# Shaping an antibody against a phage tail assembly protein

The target is a phage tail assembly protein from Betaproteobacteria, and its sequence here may cover just one domain. The site combines a stretch of strand and loop near the start of the chain with helices and a loop farther along. The binder is an antibody Fv, a pair of heavy-chain and light-chain variable domains.

Target sequence: MEIQLQYPFTTAAGQKLSAVTIRRLKVKDLKAIGEQSGGSEVSLELNGVARMCNLVPEDLDEMDAADYQAVKARFLEFVGIKGKPAVGAEPAGEVVPDAAE

Starting design: VH: DVQLQESGPSLVKPSQTLSLTCSVTGDSRSIKVWSWIRKFPGNRLEYMGYVADGDQTFYNPSLKSRISITRDTSKNQYYLDLNSVTTEDTATYYCANRTLDYWGQGTLVTVSA VL: DIVLTQSPATLSVTPGNSVSLSCRASQSTDTPVHWYQQKSHESPRLLIKATSELVSGIPSRFSGSGSGTDFTLSINSVETEDFGMYFCQQVHNNLVTFGGGTKLEIK

Predicted starting complex, target first:
């Protein structure tokens, strides 16, 4: 499966990407992501997105933030997390990965 | 400031497992991905693979059935195991970071009867 | 898989002259090429990233260019410290591939 990027970028390994190839995640992936993230929701999402893409977190550093949000939305779908309607409950609708770094 | 250093045997017999250690010293917090690369006689470089945080790995398909890269974060050590070696595995072995701008000094491993 | 073919295999040059080293990819991936130098008894050193970006601390006599399948490392006015091996490198489908190398040696 592929997600096309609006803004192509170069990974830390030096590969230019115009799309990311994603895979479905298994429980063993969720365990590894959780151990890697240390309880931070932002770190959990970043590590999860990277793992779904067969990349490492530092590969995502130059990805456009809008593209990252689109890829993260697919990650959340794959792990069974769907957005809830905001009824004045959350000050920010989604976690911004750049703010957590 | 971070330093990478390879260690292990300089001579391995055919059919055995080649096992190397990469030791990381200094400010290792900036290195999250540990790669192995080898240089054959005749100056050909081959990327072997990596291990990352969360024990995520990538292996060169040419080595996939023979290679294992692992880590022990409590020791800041990272390991290469290459099974069933032949004389064609004689090379200088390097560890490096993801971006391949930090390299160890390299260790020569000879595979010979 | 990408194969990077470097030519010439050996280039003999008198210091002060300029040279160009060729790297050709077996297919175009729209991915940049990176260039490394390796001197005797040293580890590889990154010179040029992303085809043409000079790495901080690398002398300005080094430059890179190219696109598609054809890439070039140029060294204006070669100095004695420049002798050694030069490798191009590309990443495709997470696999790092190096060229076969060009040996730059004193004539």

Residues are numbered sequentially along each chain, without an antibody numbering scheme. At the start, the light chain lies against target strand residues G14, Q15 and K16, while the heavy chain gathers around target V56 and reaches the loop at A12 and A13.

All structures and outcomes here come from computational predictions of the interface, not from measurements. Each variant is built on the best design so far and compared with it.

## 1. Heavy-chain A52E

The heavy-chain A52E variant is predicted to leave the antibody less able to bind the target. The alanine, in CDR-H2, only grazes target V56. With glutamate, the complex cannot be modelled reliably, so a poor fit for the longer, charged side chain is only a guess. Alanine stays.

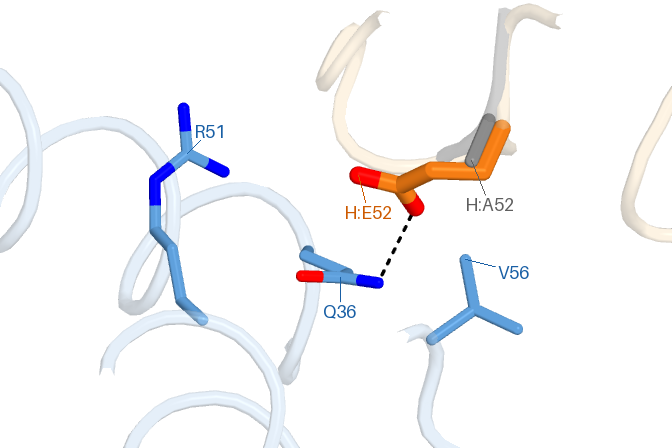
Heavy-chain A52E, with the old side chain in gray, the new one in orange, and target Q36, R51 and V56 in blue. Each close-up shows one of several predicted models, with close polar atoms joined by dashes; a bond that most other predictions lack is treated as absent in the text.

## 2. Heavy-chain V33L

When you put heavy-chain V33L into the binder, predicted affinity falls. This CDR-H1 valine makes a hydrophobic contact with target V56. Leucine keeps that chemistry but reaches farther and may crowd the spot, though the variant gives no dependable structure to check. Valine stays.

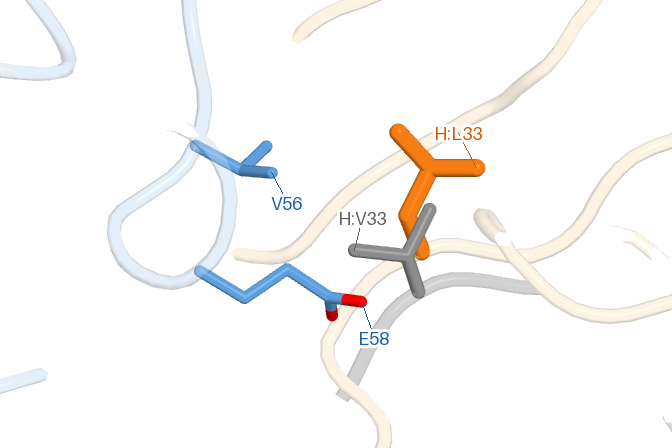
Heavy-chain V33L with target V56 and E58.

## 3. Light-chain D30L

The light-chain D30L variant is modelled as a worse binder than the best design so far. The CDR-L1 aspartate forms a salt bridge with target K16, whereas leucine merely brushes that lysine. The likely cost is giving up a charge pair with nothing in return, and the replacement is dropped.

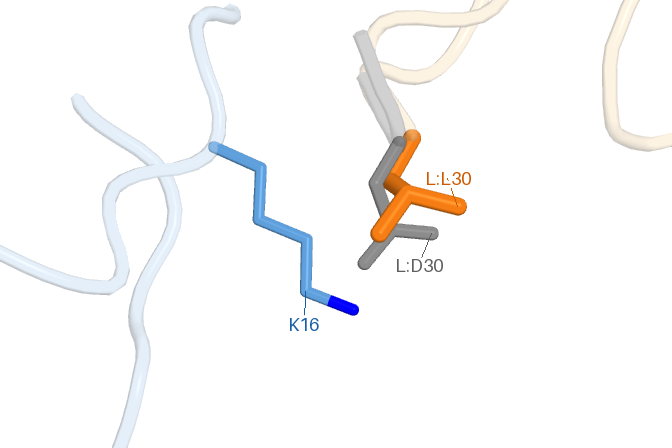
Light-chain D30L with target K16.

## 4. Heavy-chain G54Y

Heavy-chain G54Y is expected to weaken binding. In CDR-H2, the glycine backbone hydrogen-bonds to target R51. Tyrosine instead rests against target E35 and Q36 and bonds to the E35 backbone. These contacts apparently do not make up for the R51 bond, or perhaps for glycine's backbone freedom, so glycine stays.

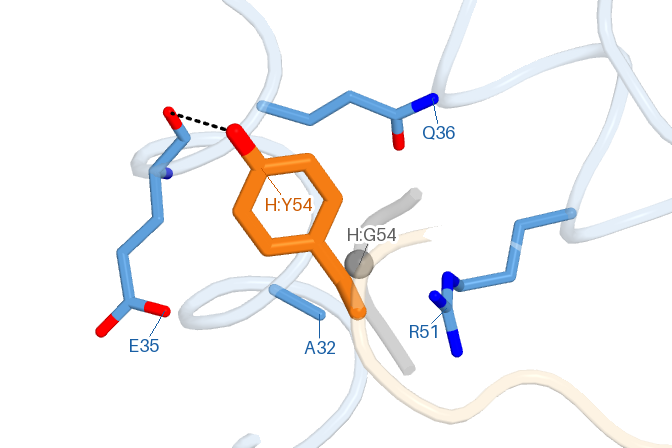
Heavy-chain G54Y with target A32, E35, Q36 and R51.

## 5. Light-chain T31N

With light-chain T31N in the binder, computed affinity rises. The CDR-L1 threonine only skims target G14, Q15 and K16, while asparagine hydrogen-bonds to the K16 backbone. Amides make good partners for exposed strand backbone, and this bond seems to outweigh the accompanying loss of the salt bridge from light-chain D30 to target K16. T31N carries forward.

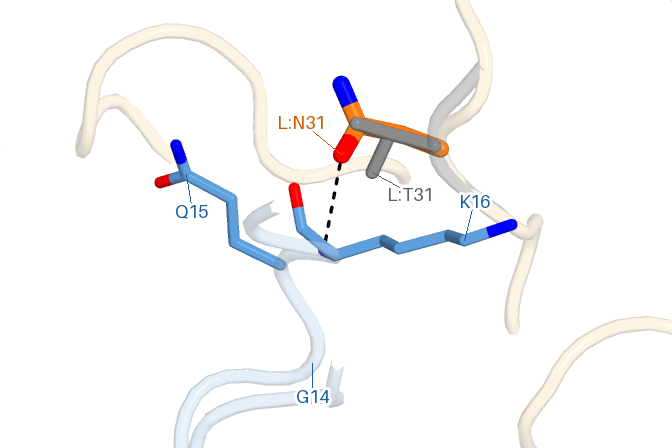
Light-chain T31N with target G14, Q15 and K16.

## 6. Light-chain P32L

The light-chain P32L variant is predicted to be a better binder than the best design so far. Proline, also in CDR-L1, makes faint contact with target G14 and K16. Leucine settles against target T10 and K16, plausibly covering their nonpolar carbons.

Nearby hydrogen bonds shift too. Light-chain N31 loses its bond to target K16, and the backbone bond to target Q15 passes from light-chain N94 to N93. P32L is kept.

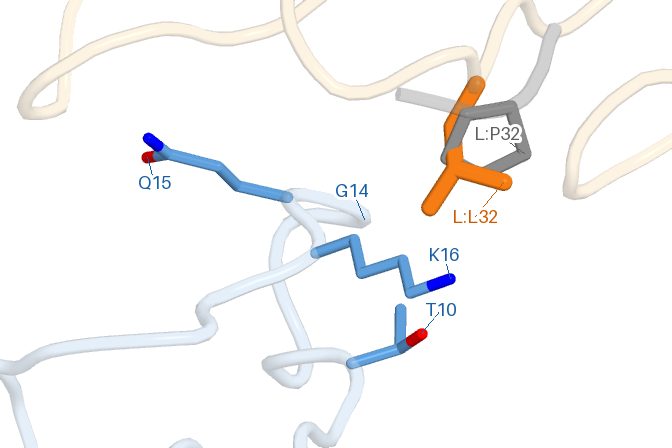
Light-chain P32L with target T10, G14, Q15 and K16.

## 7. Heavy-chain Q56Y

Heavy-chain Q56Y is expected to leave the antibody far less able to bind. The CDR-H2 glutamine hydrogen-bonds to the backbone of target L55. Tyrosine trades this for packing against target R51 and a hydrogen bond to N54. The result suggests that a slim amide reaching the loop backbone suits this spot much better than a ring. Glutamine stays.

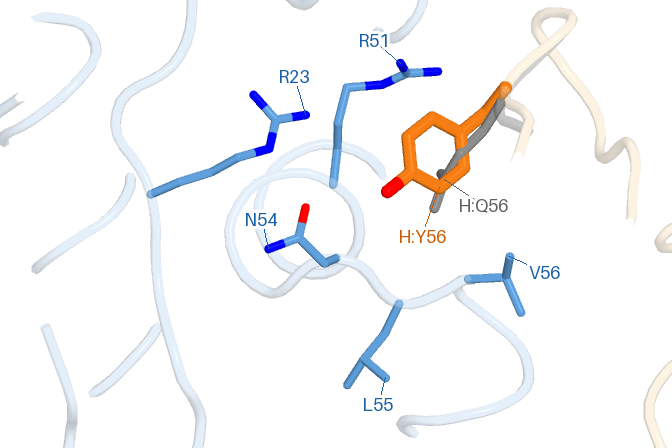
Heavy-chain Q56Y with target R23, R51, N54, L55 and V56.

## 8. Light-chain H92W

When you introduce light-chain H92W, predicted affinity falls sharply. Both side chains only graze target Q15 from CDR-L3, and the differences appear elsewhere. Light-chain H34 loses its hydrogen bond to the target G14 backbone, light-chain L32 its packing with target K16, and heavy-chain R98 its packing with target V56.

Light-chain N31 gains contact with target Q15 and regains its bond to the K16 backbone, but on balance tryptophan seems to unsettle the interface. Histidine stays.

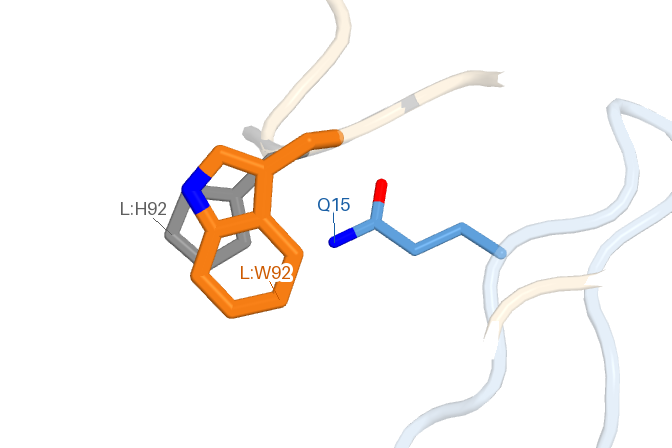
Light-chain H92W with target Q15.

## 9. Heavy-chain Y50V and R98N

The variant with heavy-chain Y50V and R98N is modelled as a far worse binder and is set aside. Y50, in CDR-H2, leans on target V56. R98, in CDR-H3, lies against target A12, A13, V56 and E58 and forms a salt bridge with D59. Shorter, neutral side chains probably forfeit much of this, but there is no trustworthy structure, and neither replacement can be blamed alone.

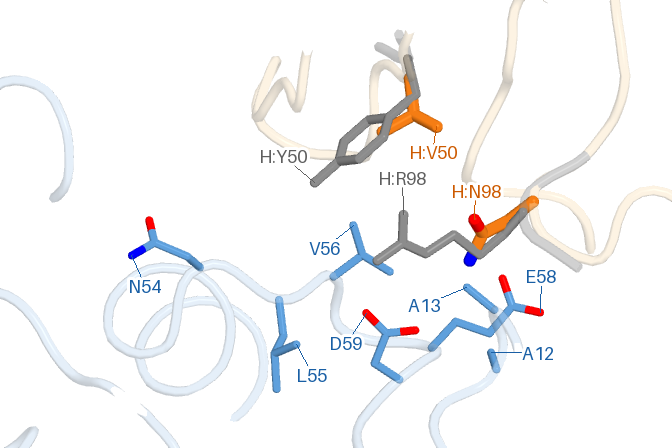
Heavy-chain Y50V and R98N with target A12, A13, N54, L55, V56, E58 and D59.

## 10. Light-chain H92L

Light-chain H92L is predicted to leave the antibody much less able to bind. Leucine, like histidine, hardly meets target Q15. Light-chain N31 regains its bond to the target K16 backbone, but light-chain L32 loses its packing with target T10 and K16, and light-chain H34 again loses its bond to target G14. Similar losses with leucine and tryptophan suggest that histidine helps position its neighbors, and it stays.

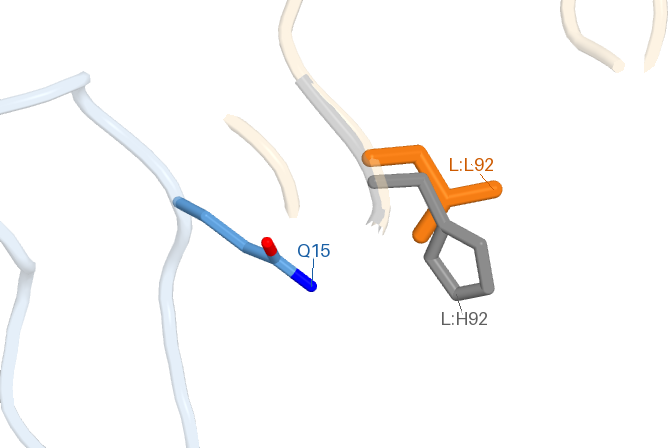
Light-chain H92L with target Q15.

## 11. Heavy-chain T99M and light-chain Q89W

Put heavy-chain T99M and light-chain Q89W in together, and computed affinity falls. The CDR-H3 threonine sits against target A12, a contact that fades with methionine. In CDR-L3, tryptophan engages target A13 as faintly as glutamine does. The added bulk brings no new packing, though either replacement could account for the decline. Neither is kept.

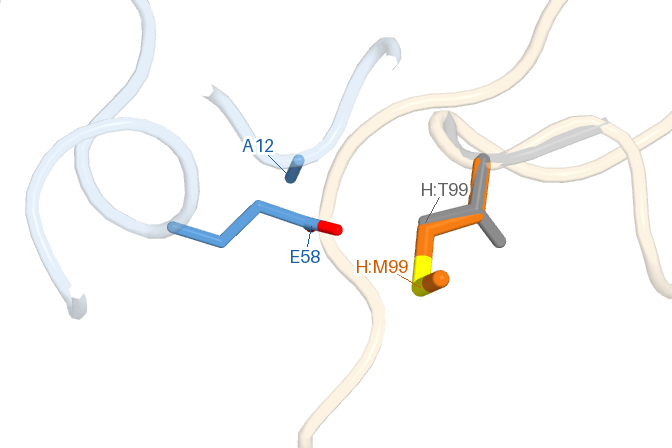
Heavy-chain T99M with target A12 and E58.

## 12. Heavy-chain R98S and light-chain N94Y

The variant with heavy-chain R98S and light-chain N94Y is expected to bind far worse than the best design so far. Serine has neither arginine's reach nor its charge for target D59, and tyrosine replaces a CDR-L3 asparagine that by now bonds to the target N54 backbone. The new complex is too uncertain to interpret, and the pair is dropped. As in variant 9, losing the arginine is a plausible cause, but its effect is not isolated.

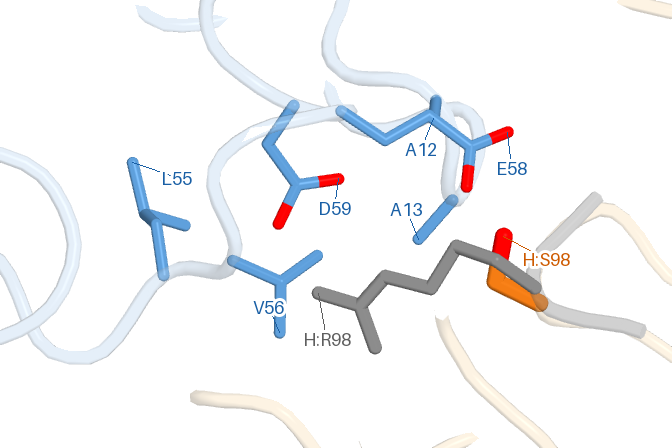
Heavy-chain R98S, laid onto the earlier design's pose, with target A12, A13, L55, V56, E58 and D59.

## 13. Heavy-chain Y50F and D53E

Heavy-chain Y50F and D53E together are predicted to leave the antibody better able to bind. Both are conservative CDR-H2 changes. Phenylalanine sheds the hydroxyl and keeps a ring against target V56, which may suit that nonpolar partner. Aspartate has packing and a backbone hydrogen bond with target Q36, while glutamate only brushes it here. The contacts do not clearly explain the gain, and both replacements carry forward.

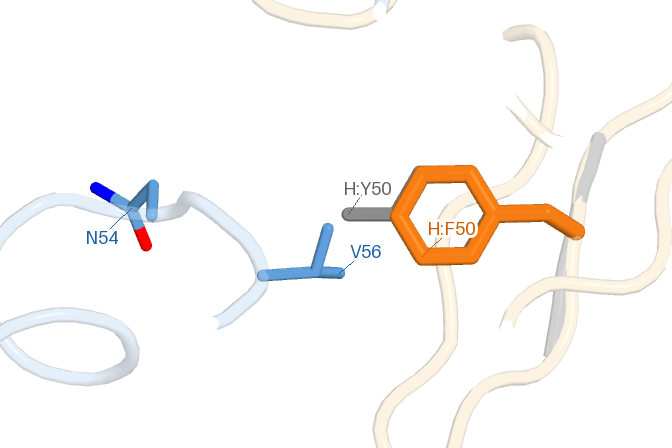
Heavy-chain Y50F with target N54 and V56.

## 14. Light-chain T29S and V96Y

When you add light-chain T29S and V96Y, modelled affinity rises. Position 29, in CDR-L1, has no lasting target contact either way. The CDR-L3 valine has none either, but the longer tyrosine reaches target A13. A ring against alanine's methyl group is an appealing explanation, although the two replacements are not tested apart. Both are kept.

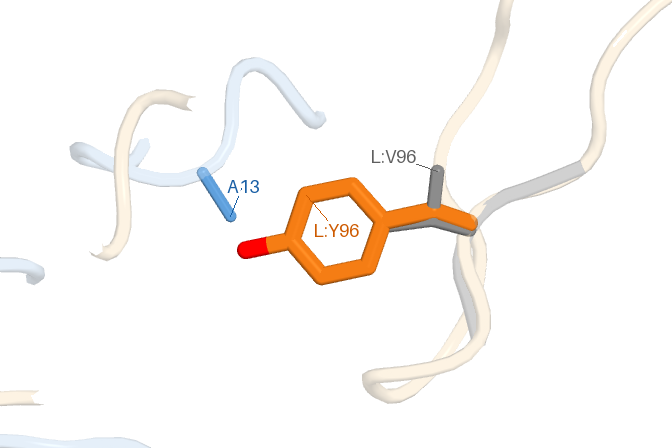
Light-chain V96Y with target A13.

## 15. Light-chain V91H and H92D

The variant with light-chain V91H and H92D is computed to be a far worse binder. The CDR-L3 valine fits against target A13, G14 and Q15, and histidine there loses G14. Aspartate at 92 gives up the faint contact with target Q15, while light-chain Y96 loses its packing with target A13. Either replacement might disturb how the loop sits, and both are discarded.

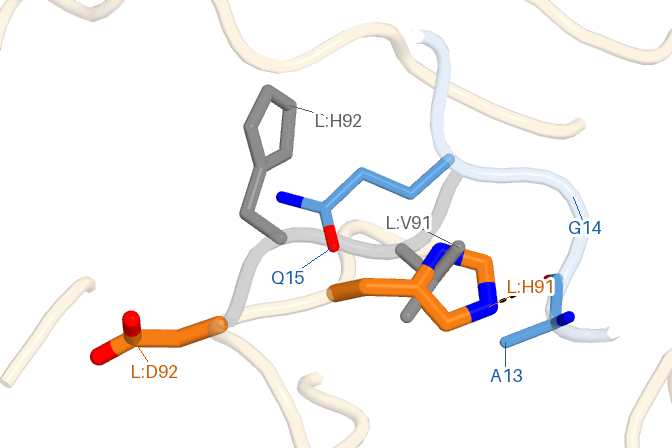
Light-chain V91H and H92D with target A13, G14 and Q15.

## 16. Light-chain D30L

On the present design, light-chain D30L is expected to leave the antibody about as able to bind. Aspartate and leucine both just skim target K16 and S18. Unlike in variant 3, there is no salt bridge left to lose, which probably explains why the same replacement now makes little difference. With no gain, aspartate stays.

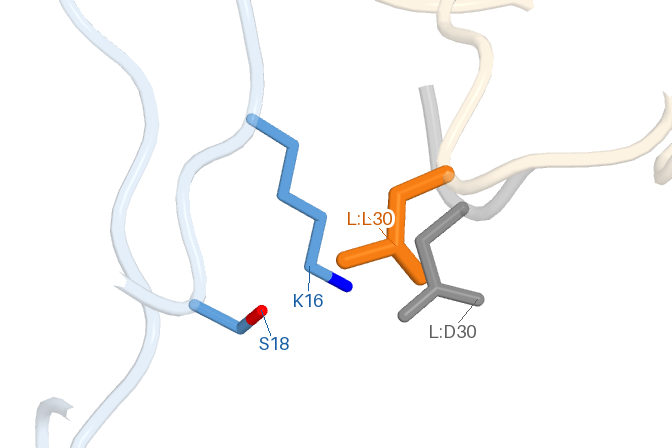
Light-chain D30L with target K16 and S18.

## 17. Light-chain D30Y

With light-chain D30Y in place, predicted affinity holds roughly steady. Tyrosine turns the light contact with target K16 and S18 into closer packing, yet brings no clear benefit. Covering this patch seems to be worth little, and the best design so far is unchanged.

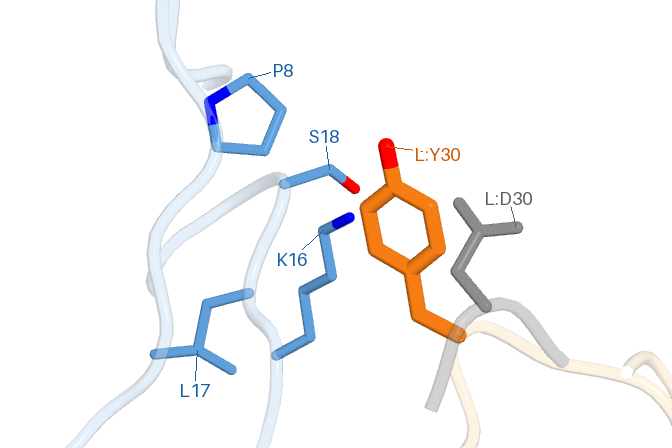
Light-chain D30Y with target P8, K16, L17 and S18.

## 18. Light-chain V91L

The light-chain V91L variant is predicted to bind worse than the best design so far. Like histidine, leucine keeps contact with target A13 and Q15 but loses G14. Heavy-chain T99 gains packing with target A13, while light-chain Y96 loses it. Heavy-chain R98 also loses its packing with target A12, and light-chain N93 its backbone bond to target Q15. A larger side chain seems to nudge its neighbors out of place, so valine stays.

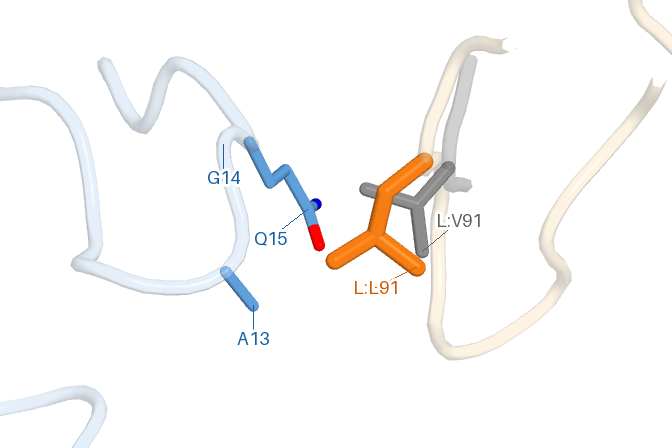
Light-chain V91L with target A13, G14 and Q15.

## The final design

The best design overall is variant 14, which carries heavy-chain Y50F and D53E with light-chain T29S, T31N, P32L and V96Y. It is predicted to bind far better than the starting design, and its interface is modelled with confidence.

Final design: VH: DVQLQESGPSLVKPSQTLSLTCSVTGDSRSIKVWSWIRKFPGNRLEYMGFVAEGDQTFYNPSLKSRISITRDTSKNQYYLDLNSVTTEDTATYYCANRTLDYWGQGTLVTVSA VL: DIVLTQSPATLSVTPGNSVSLSCRASQSSDNLVHWYQQKSHESPRLLIKATSELVSGIPSRFSGSGSGTDFTLSINSVETEDFGMYFCQQVHNNLYTFGGGTKLEIK

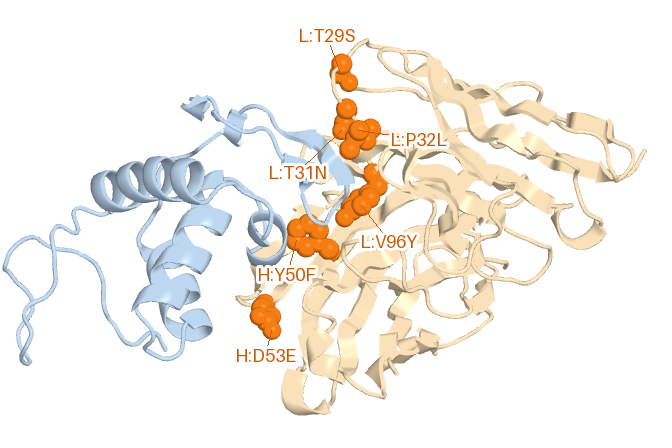
The final complex, with the target in pale blue, the binder in pale orange, and side chains that differ from the start as orange spheres.

## What this target wants from a binder

Along the target stretch from T10 to K16, the predictions favor close packing backed by hydrogen bonds. Light-chain L32 covers target T10 and K16, compact light-chain V91 fits over target A13 to Q15, and the light-chain Y96 ring meets target A13. Light-chain H34 and N93 bond to target G14 and Q15, respectively. Asparagine is favored over threonine at light-chain 31, although its hydrogen bond does not persist in the final model.

Around target V56, the favored design offers nonpolar heavy-chain V33 and F50. Amides at heavy-chain Q56 and light-chain N94 reach the target backbone at L55 and N54, and heavy-chain G54 bonds through its own backbone to target R51. In the final model, heavy-chain E53 rests against target Q36, and heavy-chain T99 bonds to the target A12 backbone. Heavy-chain R98 spans both parts of the site and pairs with target D59, suggesting a need for length and positive charge, though it is never replaced alone.

The predictions argue against the larger side chains tried at heavy-chain 33, 52, 54 and 56 and at light-chain 91. They also favor keeping light-chain H92, which appears to support the interface despite scarcely touching the target. Light-chain 30, by contrast, tolerates leucine or tyrosine once its salt bridge is gone.